# Mutating a nanobody against ribosomal protein bS6

The target is bS6, a protein of the small ribosomal subunit, here from a candidate-phylum bacterium. The site is a face of its β-sheet and the adjoining loops.

Target sequence: MSYELMLILKPLLPEDLKSKVLKKIENHLKNSKGKIDSQDVWGKRHLAYPIKKHDEGYYVVYQISIPSESATGFQHELKLMGDVLRYVLIRDENNKGINVGEHKQEKSRRL

Starting nanobody: DVQLQASGGGSVQAGGSLRLSCVASQNISGFIVLGWYRQVPGSQRERVALIFEGAPLYAGSVEGRFTISRDNAKNSIYLQMNNLKPEDSAVYYCRAYDGNDYWGQGTQVTVSS

In silico complex, binder last:
């Protein structure tokens, strides 16, 4: 089943910390028998109100495929991660993937 | 059941502006995600602008040119589109999510050179 996963992470300034947190989320998804269909990094933004005493958040949106029966367990793993300030998981009921990065073909081949 | 009514599209010359409106049939203050998406025939929908946890977010291709906003008193979501380019031509759909996912019917934006 296809889902849109919207995440707000702690402002992860060191690049290696950001990569570790994102990799951990991706591993939880893999362990839930899911896969990433696309990733849309929106980056650091000022929050309208503090979340867990942070005034900024790092926004990432994924399009994922995961068995419906695994979705609750995957969400539970996200809730246990201290670096995840907020998330929402929305089922794609129109069977249309939502992609970002369809901009500029470039040359070359990307997925 | 929430209904979203999109309007404000039209034809405009490059460099021009349009303001899209989306009126919800109920109060929008409890919605987790509000947004505008666009679609060109034959392509998948793209995220254009979102409000998630109160923060506005923009796709890189529109940042600095488009502004998403809301007016809870009018149950409305807006997309102000400035400095429009031909590649902005698409059907624009508003969205609201509160545990249920609601989409507007779309409004056509056409930008000519």
């Amino acid at each position: 089943m296809s889902y849109e996963l919207m995440l707000i992470l702690k402002p992860l300034l060191p690049e290696d910390l950001k990569s570790k947190v994102l990799k951990k989320i991706e591993n939880h998804l893999k362990n839930s028998k899911g896969k990433i269909d696309s990733q849309d990094v929106w980056g650091k933004r000022h929050l309208a109100y503090p979340i867990k005493k942070h005034d900024e958040g790092y926004y990432v949106v994924y399009q994922i495929s995961i068995p419906s029966e695994s979705a609750t367990g995957f969400q539970h793993e996200l809730k246990l991660m201290g670096d995840v300030l907020r998330y929402v998981l929305i089922r794609d009921e129109n069977n249309k993937g939502i992609n970002v990065g369809e901009h500029k073909q470039e040359k070359s081949r990307r997925l | 059941d929430v209904q979203l009514q999109a309007s404000g599209g039209g034809s405009v010359q490059a460099g021009g502006s349009l303001r899209l409106s989306c009126v919800a049939s109920q109060n929008i203050s409890g919605f987790i995600v509000l947004g505008w998406y666009r679609q060109v025939p034959g392509s998948q929908r793209e995220r254009v602008a979102l409000i998630f946890e109160g923060a506005p977010l923009y796709a890189g291709s529109v940042e600095g040119r488009f502004t998403i906003s809301r007016d809870n008193a009018k149950n409305s979501i807006y997309l102000q589109m400035n400095n429009l380019k031909p590649e902005d031509s698409a059907v624009y759909y508003c969205r609201a999510y509160d545990g249920n996912d609601y989409w507007g019917q779309g409004t056509q934006v056409t930008v000519s050179s």

No binder here has been made or assayed, and all structures and outcomes are predictions. Numbering is sequential along each chain, not by antibody convention. Every mutation is in the binder, and each mutant is made from and compared with the incumbent, the best design so far.

## 1. Arg95Val and Asp101Trp

In CDR3, Arg95 forms a salt bridge with target Glu4, and both it and Asp101 touch target Ile90. What happens when both become hydrophobic?

The mutant ranks lower. Trp101 lies against target Val88 and Ile90, but Val95 has no lasting partner, and binder Arg47 loses its bridge to target Asp40. The new packing probably cannot repay the lost charge pairs.

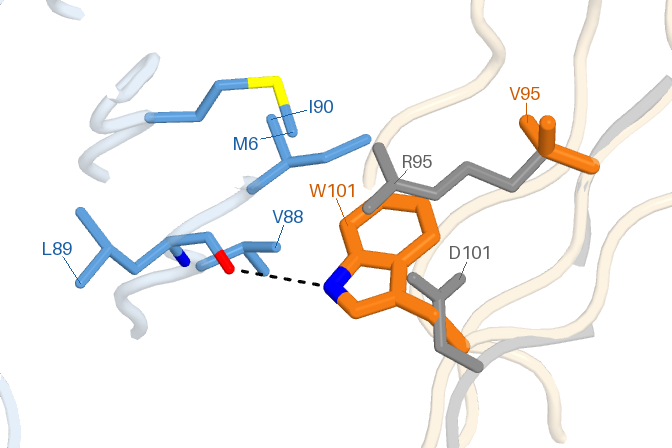
Arg95Val and Asp101Trp near target Val88 and Ile90, with old side chains gray, new ones orange and target residues blue. Here and below, any dashes link polar atoms that lie close in one sampled model; the text counts only contacts that most of the models share.

## 2. Phe52Asp and Glu53Met

In CDR2, Phe52 nestles among target Met6, Ile8, Tyr59 and Val88, while Glu53 bonds to target Tyr49 and Arg86. Can their polar and nonpolar characters be exchanged?

The mutant is far inferior by the score, with no reliable binding pose. A carboxylate in a greasy patch and a lost salt bridge could both contribute.

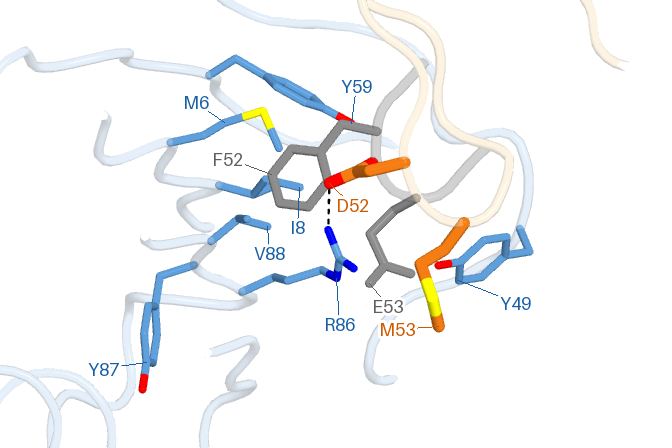
Phe52Asp and Glu53Met with target Met6, Ile8, Tyr49, Tyr59 and Arg86.

## 3. Leu50Val

Leu50 of CDR2 rests on target Met6. How does a shorter hydrophobe fare?

The modelled interface deteriorates. Val50 keeps no consistent contact, apparently lacking the reach to meet the methionine.

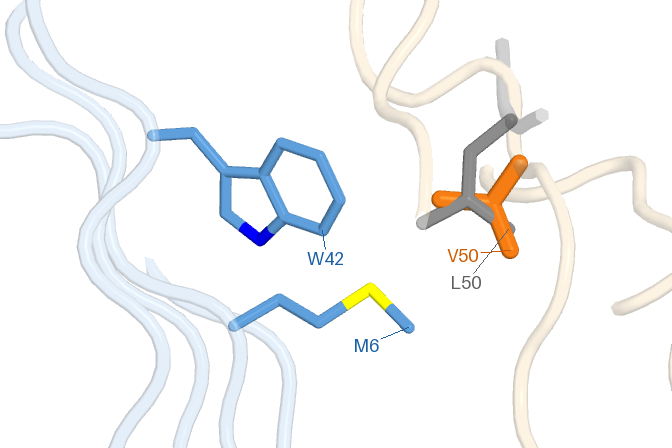
Leu50Val beside target Met6 and Trp42.

## 4. Phe52Gly and Leu57Ser

Phe52 fills the patch around target Met6, and Leu57, also in CDR2, leans on target Trp42, Arg45 and Tyr59. What follows when both shrink?

A much weaker binder is expected, and its placement is uncertain. Removing two large hydrophobes probably leaves too little surface to bury.

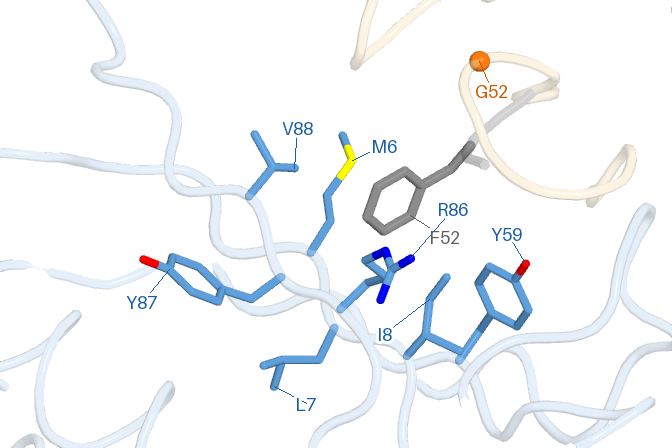
Phe52Gly, laid onto the earlier pose, with target Met6, Ile8, Tyr59 and Val88.

## 5. Arg95Val

Arg95 pairs with target Glu4 and touches target Ile90. What does valine do on its own?

This mutant ranks far lower. Both contacts vanish, and the shifted pose brings binder Asp101 close to the like charge of target Glu93. Since mutant 1 suffers less, its Trp101 may partly compensate.

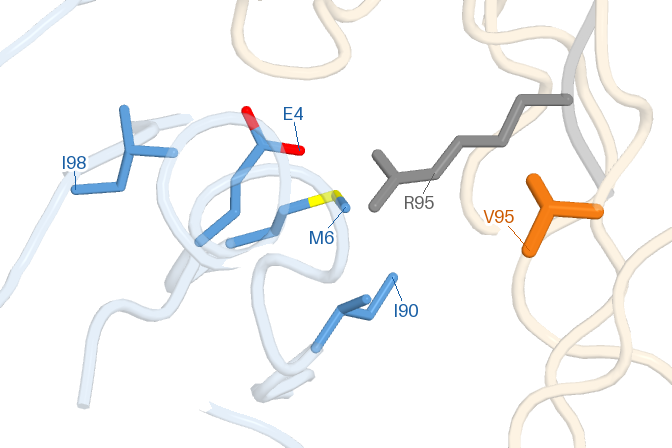
Arg95Val with target Glu4, Met6, Ile90 and Ile98.

## 6. Arg95Tyr and Tyr97Arg

Arg95 bridges to target Glu4, and its CDR3 neighbour Tyr97 covers target Val88 and Ile90. Can they trade places?

The swap is inferior by the score. Tyr95 retains Ile90, while Arg97 touches Val88 and hydrogen-bonds to the backbone of target Leu89. Neither pairs with Glu4, suggesting that the charge's location matters.

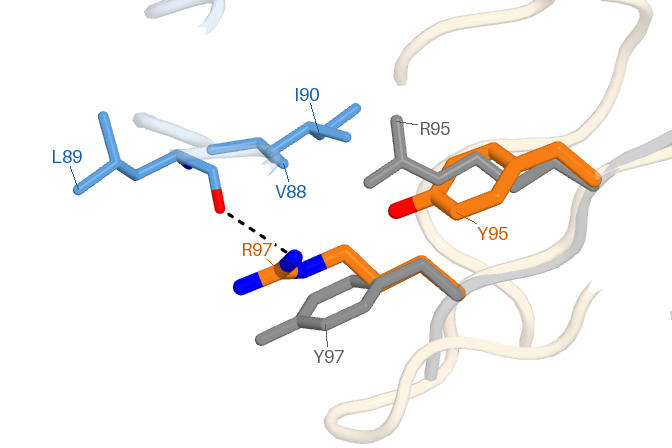
Arg95Tyr and Tyr97Arg against target Val88, Leu89 and Ile90.

## 7. Tyr58Phe and Asp101Tyr

Tyr58 of CDR2 only grazes target Trp42, and Asp101 touches target Ile90. What comes of dropping a hydroxyl from one and giving the other a ring?

The modelled interface deteriorates sharply. Phe58 stays peripheral, while Tyr101 meets target Ile90, Arg91 and Glu93, hydrogen-bonding to the backbone of the latter two. Binder Arg95 slips off Ile90, but the contacts hardly explain so large a drop.

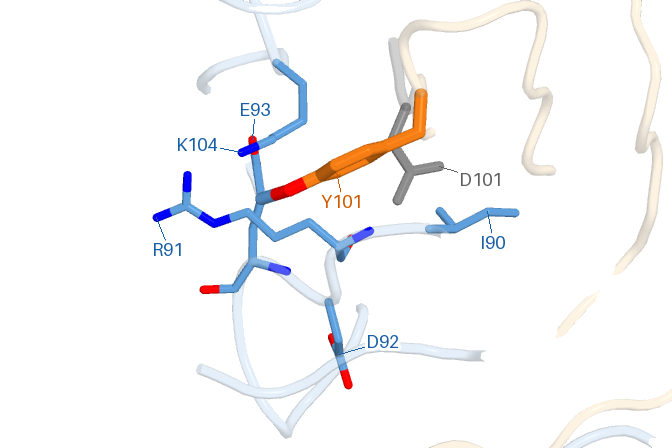
Asp101Tyr with target Ile90, Arg91, Asp92 and Glu93.

## 8. Leu50Ser and Pro56Ala

Leu50 sits on target Met6, whereas Pro56 of CDR2 merely brushes target Arg45. How do smaller residues compare?

The mutant is expected to be a weaker binder. Ser50 scarcely reaches Met6, and Ala56 only skims target Trp42. The lost packing echoes mutant 3, though removing proline may also loosen the loop.

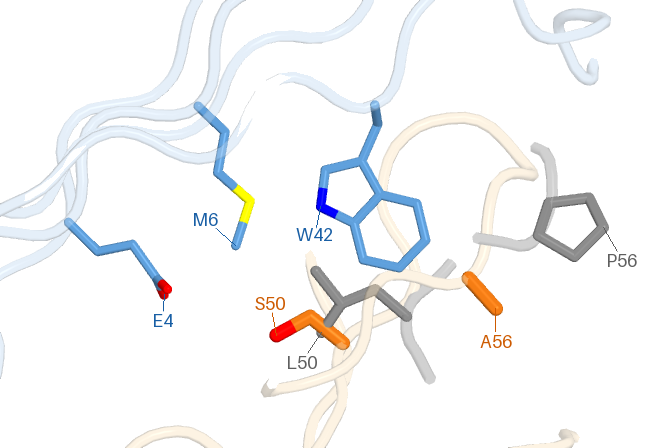
Leu50Ser and Pro56Ala near target Glu4, Met6 and Trp42.

## 9. Phe52Leu and Arg95Leu

Phe52 occupies the target's Met6 patch, and Arg95 bridges to target Glu4. Does leucine suit both positions?

The pair ranks much lower and yields no trustworthy pose. Given mutant 5, losing the arginine may be enough, but the effect of Leu52 cannot be separated here.

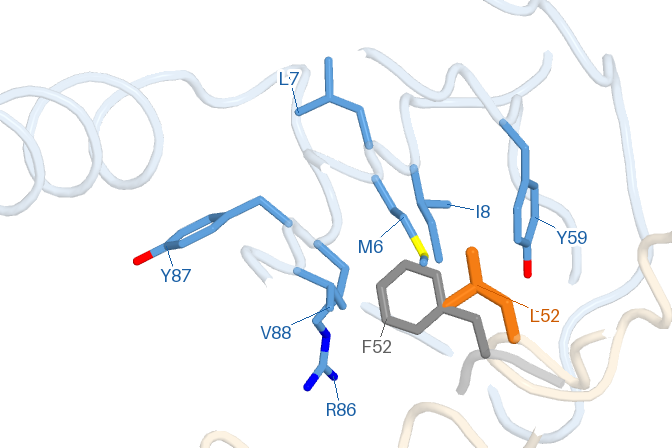
Phe52Leu with target Met6, Ile8, Tyr59 and Val88.

## 10. Pro56Arg and Tyr58Ala

Pro56 and Tyr58 lie at the rim, just brushing target Arg45 and Trp42 respectively. What is the effect of replacing both?

The mutant is superior by the score and becomes the incumbent. Both new residues remain marginal, but binder Leu50 and Ala59 now settle against Trp42. The benefit may be an indirect reseating of CDR2, attributable to neither mutation alone.

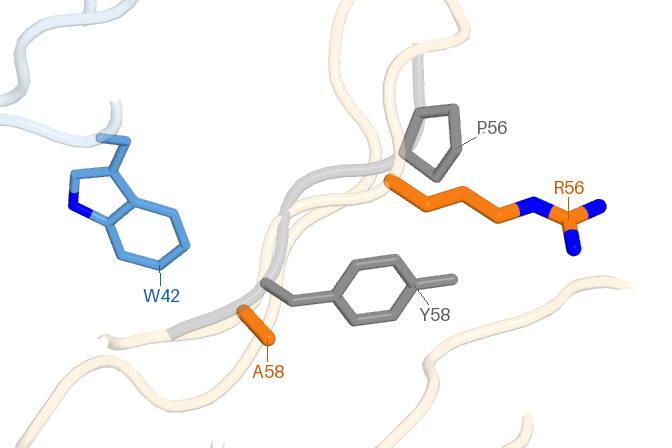
Pro56Arg and Tyr58Ala near target Trp42.

## 11. Ala55Val

Ala55 of CDR2 now touches target Arg45 and Tyr59. What do two more methyl groups do?

The modelled interface improves, and Val55 is carried forward. It keeps both partners and adds target Leu47. This hydrophobic contact seems to outweigh the loss of a backbone hydrogen bond between binder Phe52 and target Tyr59.

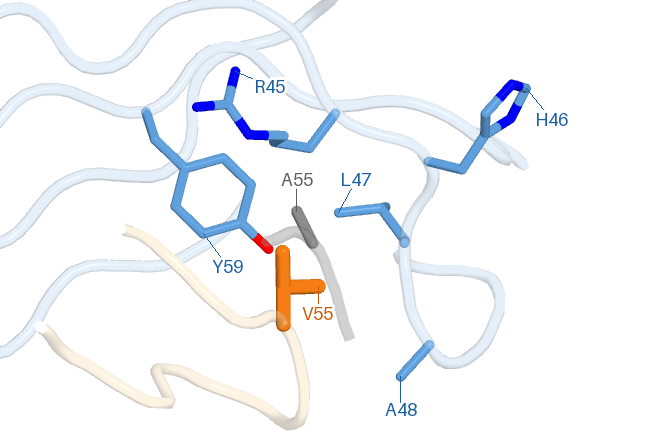
Ala55Val among target Arg45, Leu47, Ala48 and Tyr59.

## 12. Val55Gly and Leu57Phe

Val55 contacts target Arg45, Leu47 and Tyr59, and Leu57 contacts target Trp42, Arg45 and Tyr59. Can bulk move from one to the other?

The result is expected to bind much more weakly. Phe57 additionally reaches target Ile8 and Leu47, but Gly55 hardly touches anything, and framework Tyr37 loses its hydrogen bond to target Glu4. The ring may be tilting the binder, or the glycine leaving a gap.

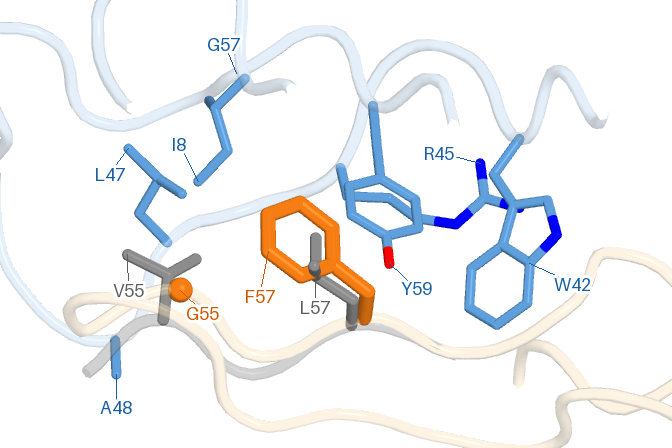
Val55Gly and Leu57Phe with target Ile8, Trp42, Arg45, Leu47 and Tyr59.

## 13. Phe52Leu

Phe52 touches target Met6, Ile8, Tyr59 and Val88. How does leucine fare as the only mutation?

The mutant ranks about level, so the incumbent stays. Leu52 keeps Met6 and Tyr59 while releasing the other two. In this background a sizeable aliphatic group apparently does as well as the ring.

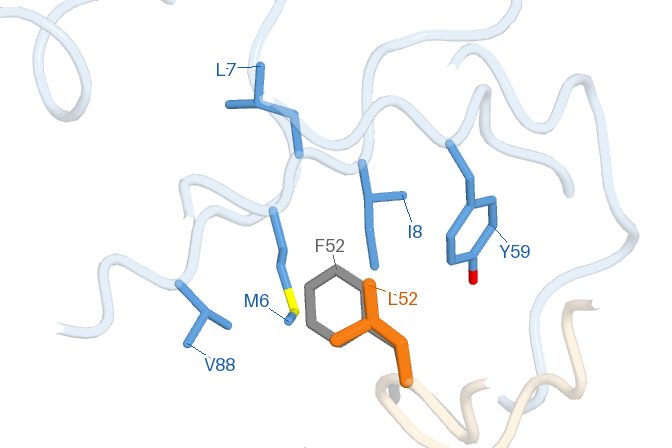
Phe52Leu among target Met6, Ile8, Tyr59 and Val88.

## 14. Leu50Pro and Ala58Ser

Leu50 now spans target Met6 and Trp42, and Ala58 grazes the same tryptophan. What do proline and serine bring?

The mutant is inferior by the score. Ser58 stays marginal, and Pro50 holds only Trp42. As with valine and serine at position 50, losing Met6 is a likely cause, and proline may also strain the backbone.

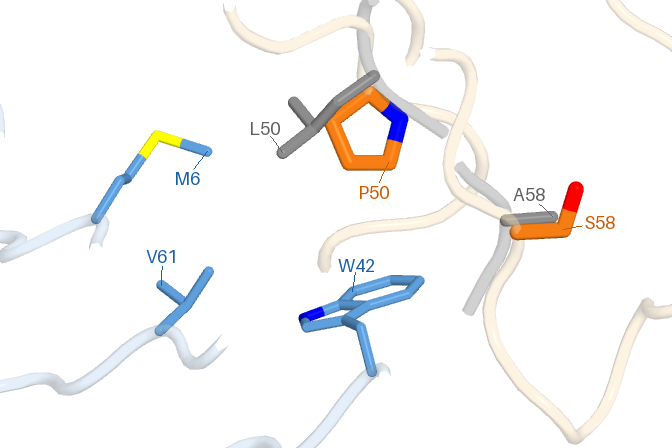
Leu50Pro and Ala58Ser with target Met6, Trp42 and Val61.

## 15. Phe52Ser and Asp101Glu

Phe52 lies in its hydrophobic patch, while Asp101 now only skirts target Ile90 and Arg91. How do a small polar residue and a longer acid perform?

The modelled interface deteriorates badly. Ser52 retains only target Met6. Glu101 hydrogen-bonds to the backbone of target Glu93 but approaches target Asp92, so repulsion may compound the lost packing.

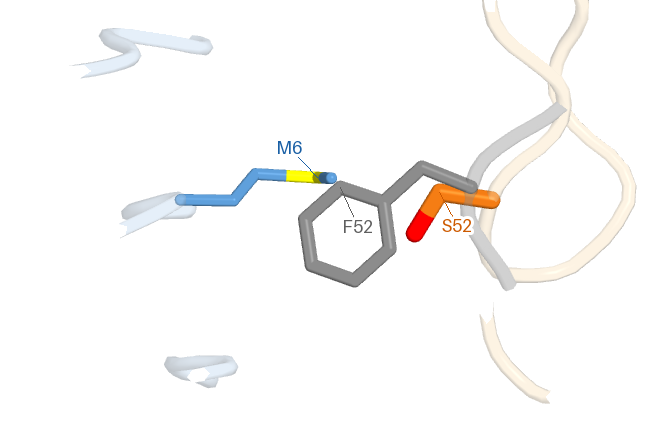
Phe52Ser beside target Met6.

## 16. Gly54Asn

Gly54 of CDR2 makes only glancing contact with target Ala48. What does a side chain do here?

Predicted binding is essentially unchanged, and the incumbent is kept. Asn54 rests on target Tyr49, and binder Phe52 regains its backbone hydrogen bond to target Tyr59. Why these gains bring no advantage is unclear.

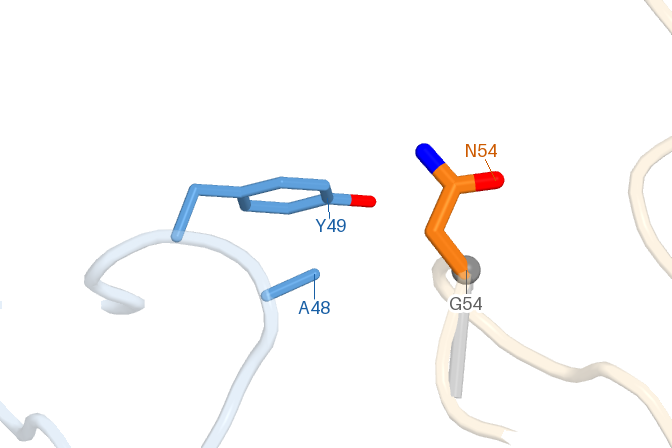
Gly54Asn next to target Ala48 and Tyr49.

## 17. Glu53Asp and Ala58Asp

Glu53 touches target Ile8, hydrogen-bonds to target Tyr49 and bridges to target Arg86, while Ala58 stays at the edge of target Trp42. What does aspartate do at both positions?

The mutant ranks higher and takes over as incumbent. Asp53 leaves Ile8 but keeps both polar bonds, and Asp58 remains peripheral. Binder Ile32 gains target Val88, and binder Val55 gains target Ala48. The shorter acid may draw the loops closer, though neither mutation is tried alone.

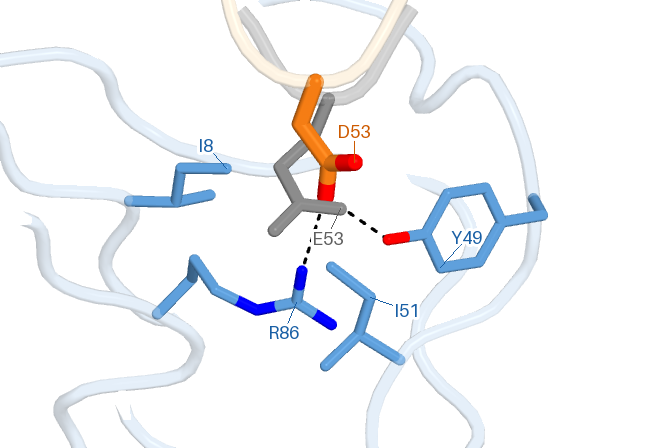
Glu53Asp with target Ile8, Tyr49, Ile51 and Arg86.

## What the predictions favor

Mutant 17 is the best design overall. It differs from the start by Glu53Asp, Ala55Val, Pro56Arg and Tyr58Asp, ranks far higher, and has a confidently predicted interface.

Final nanobody: DVQLQASGGGSVQAGGSLRLSCVASQNISGFIVLGWYRQVPGSQRERVALIFDGVRLDAGSVEGRFTISRDNAKNSIYLQMNNLKPEDSAVYYCRAYDGNDYWGQGTQVTVSS

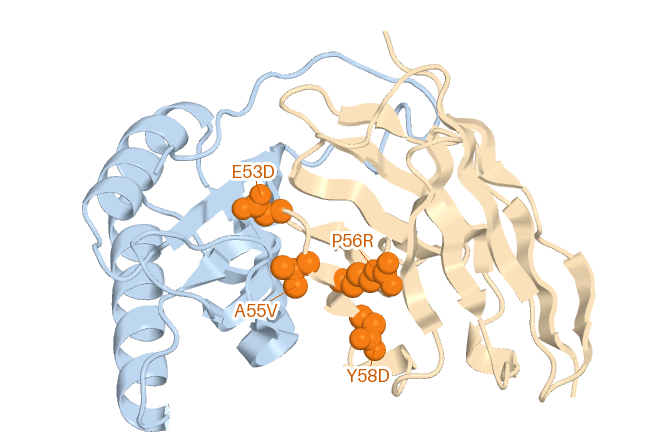
The final complex, with the target pale blue, the binder pale orange and side chains that differ from the start as orange spheres.

The predictions favor a hydrophobic centre flanked by charge pairs. On the binder, that means leucine at 50 to reach target Met6, phenylalanine or leucine at 52, and valine at 55 against target Leu47. Binder Leu57 and Tyr97 cover the target's Trp42 and Val88–Ile90 patches, though neither is mutated alone.

At the flanks, binder Arg95 pairs with target Glu4, and an acid at 53 meets target Arg86 and Tyr49. Framework Tyr37 and Arg47, never mutated, also engage Glu4. Binder positions 54, 56 and 58 appear more permissive.

The changes to avoid are removing Arg95, shortening Leu50, placing tiny or polar residues at 52 and, more tentatively, bringing acids near target Asp92 and Glu93. Extra contacts from a larger side chain do not by themselves predict stronger binding.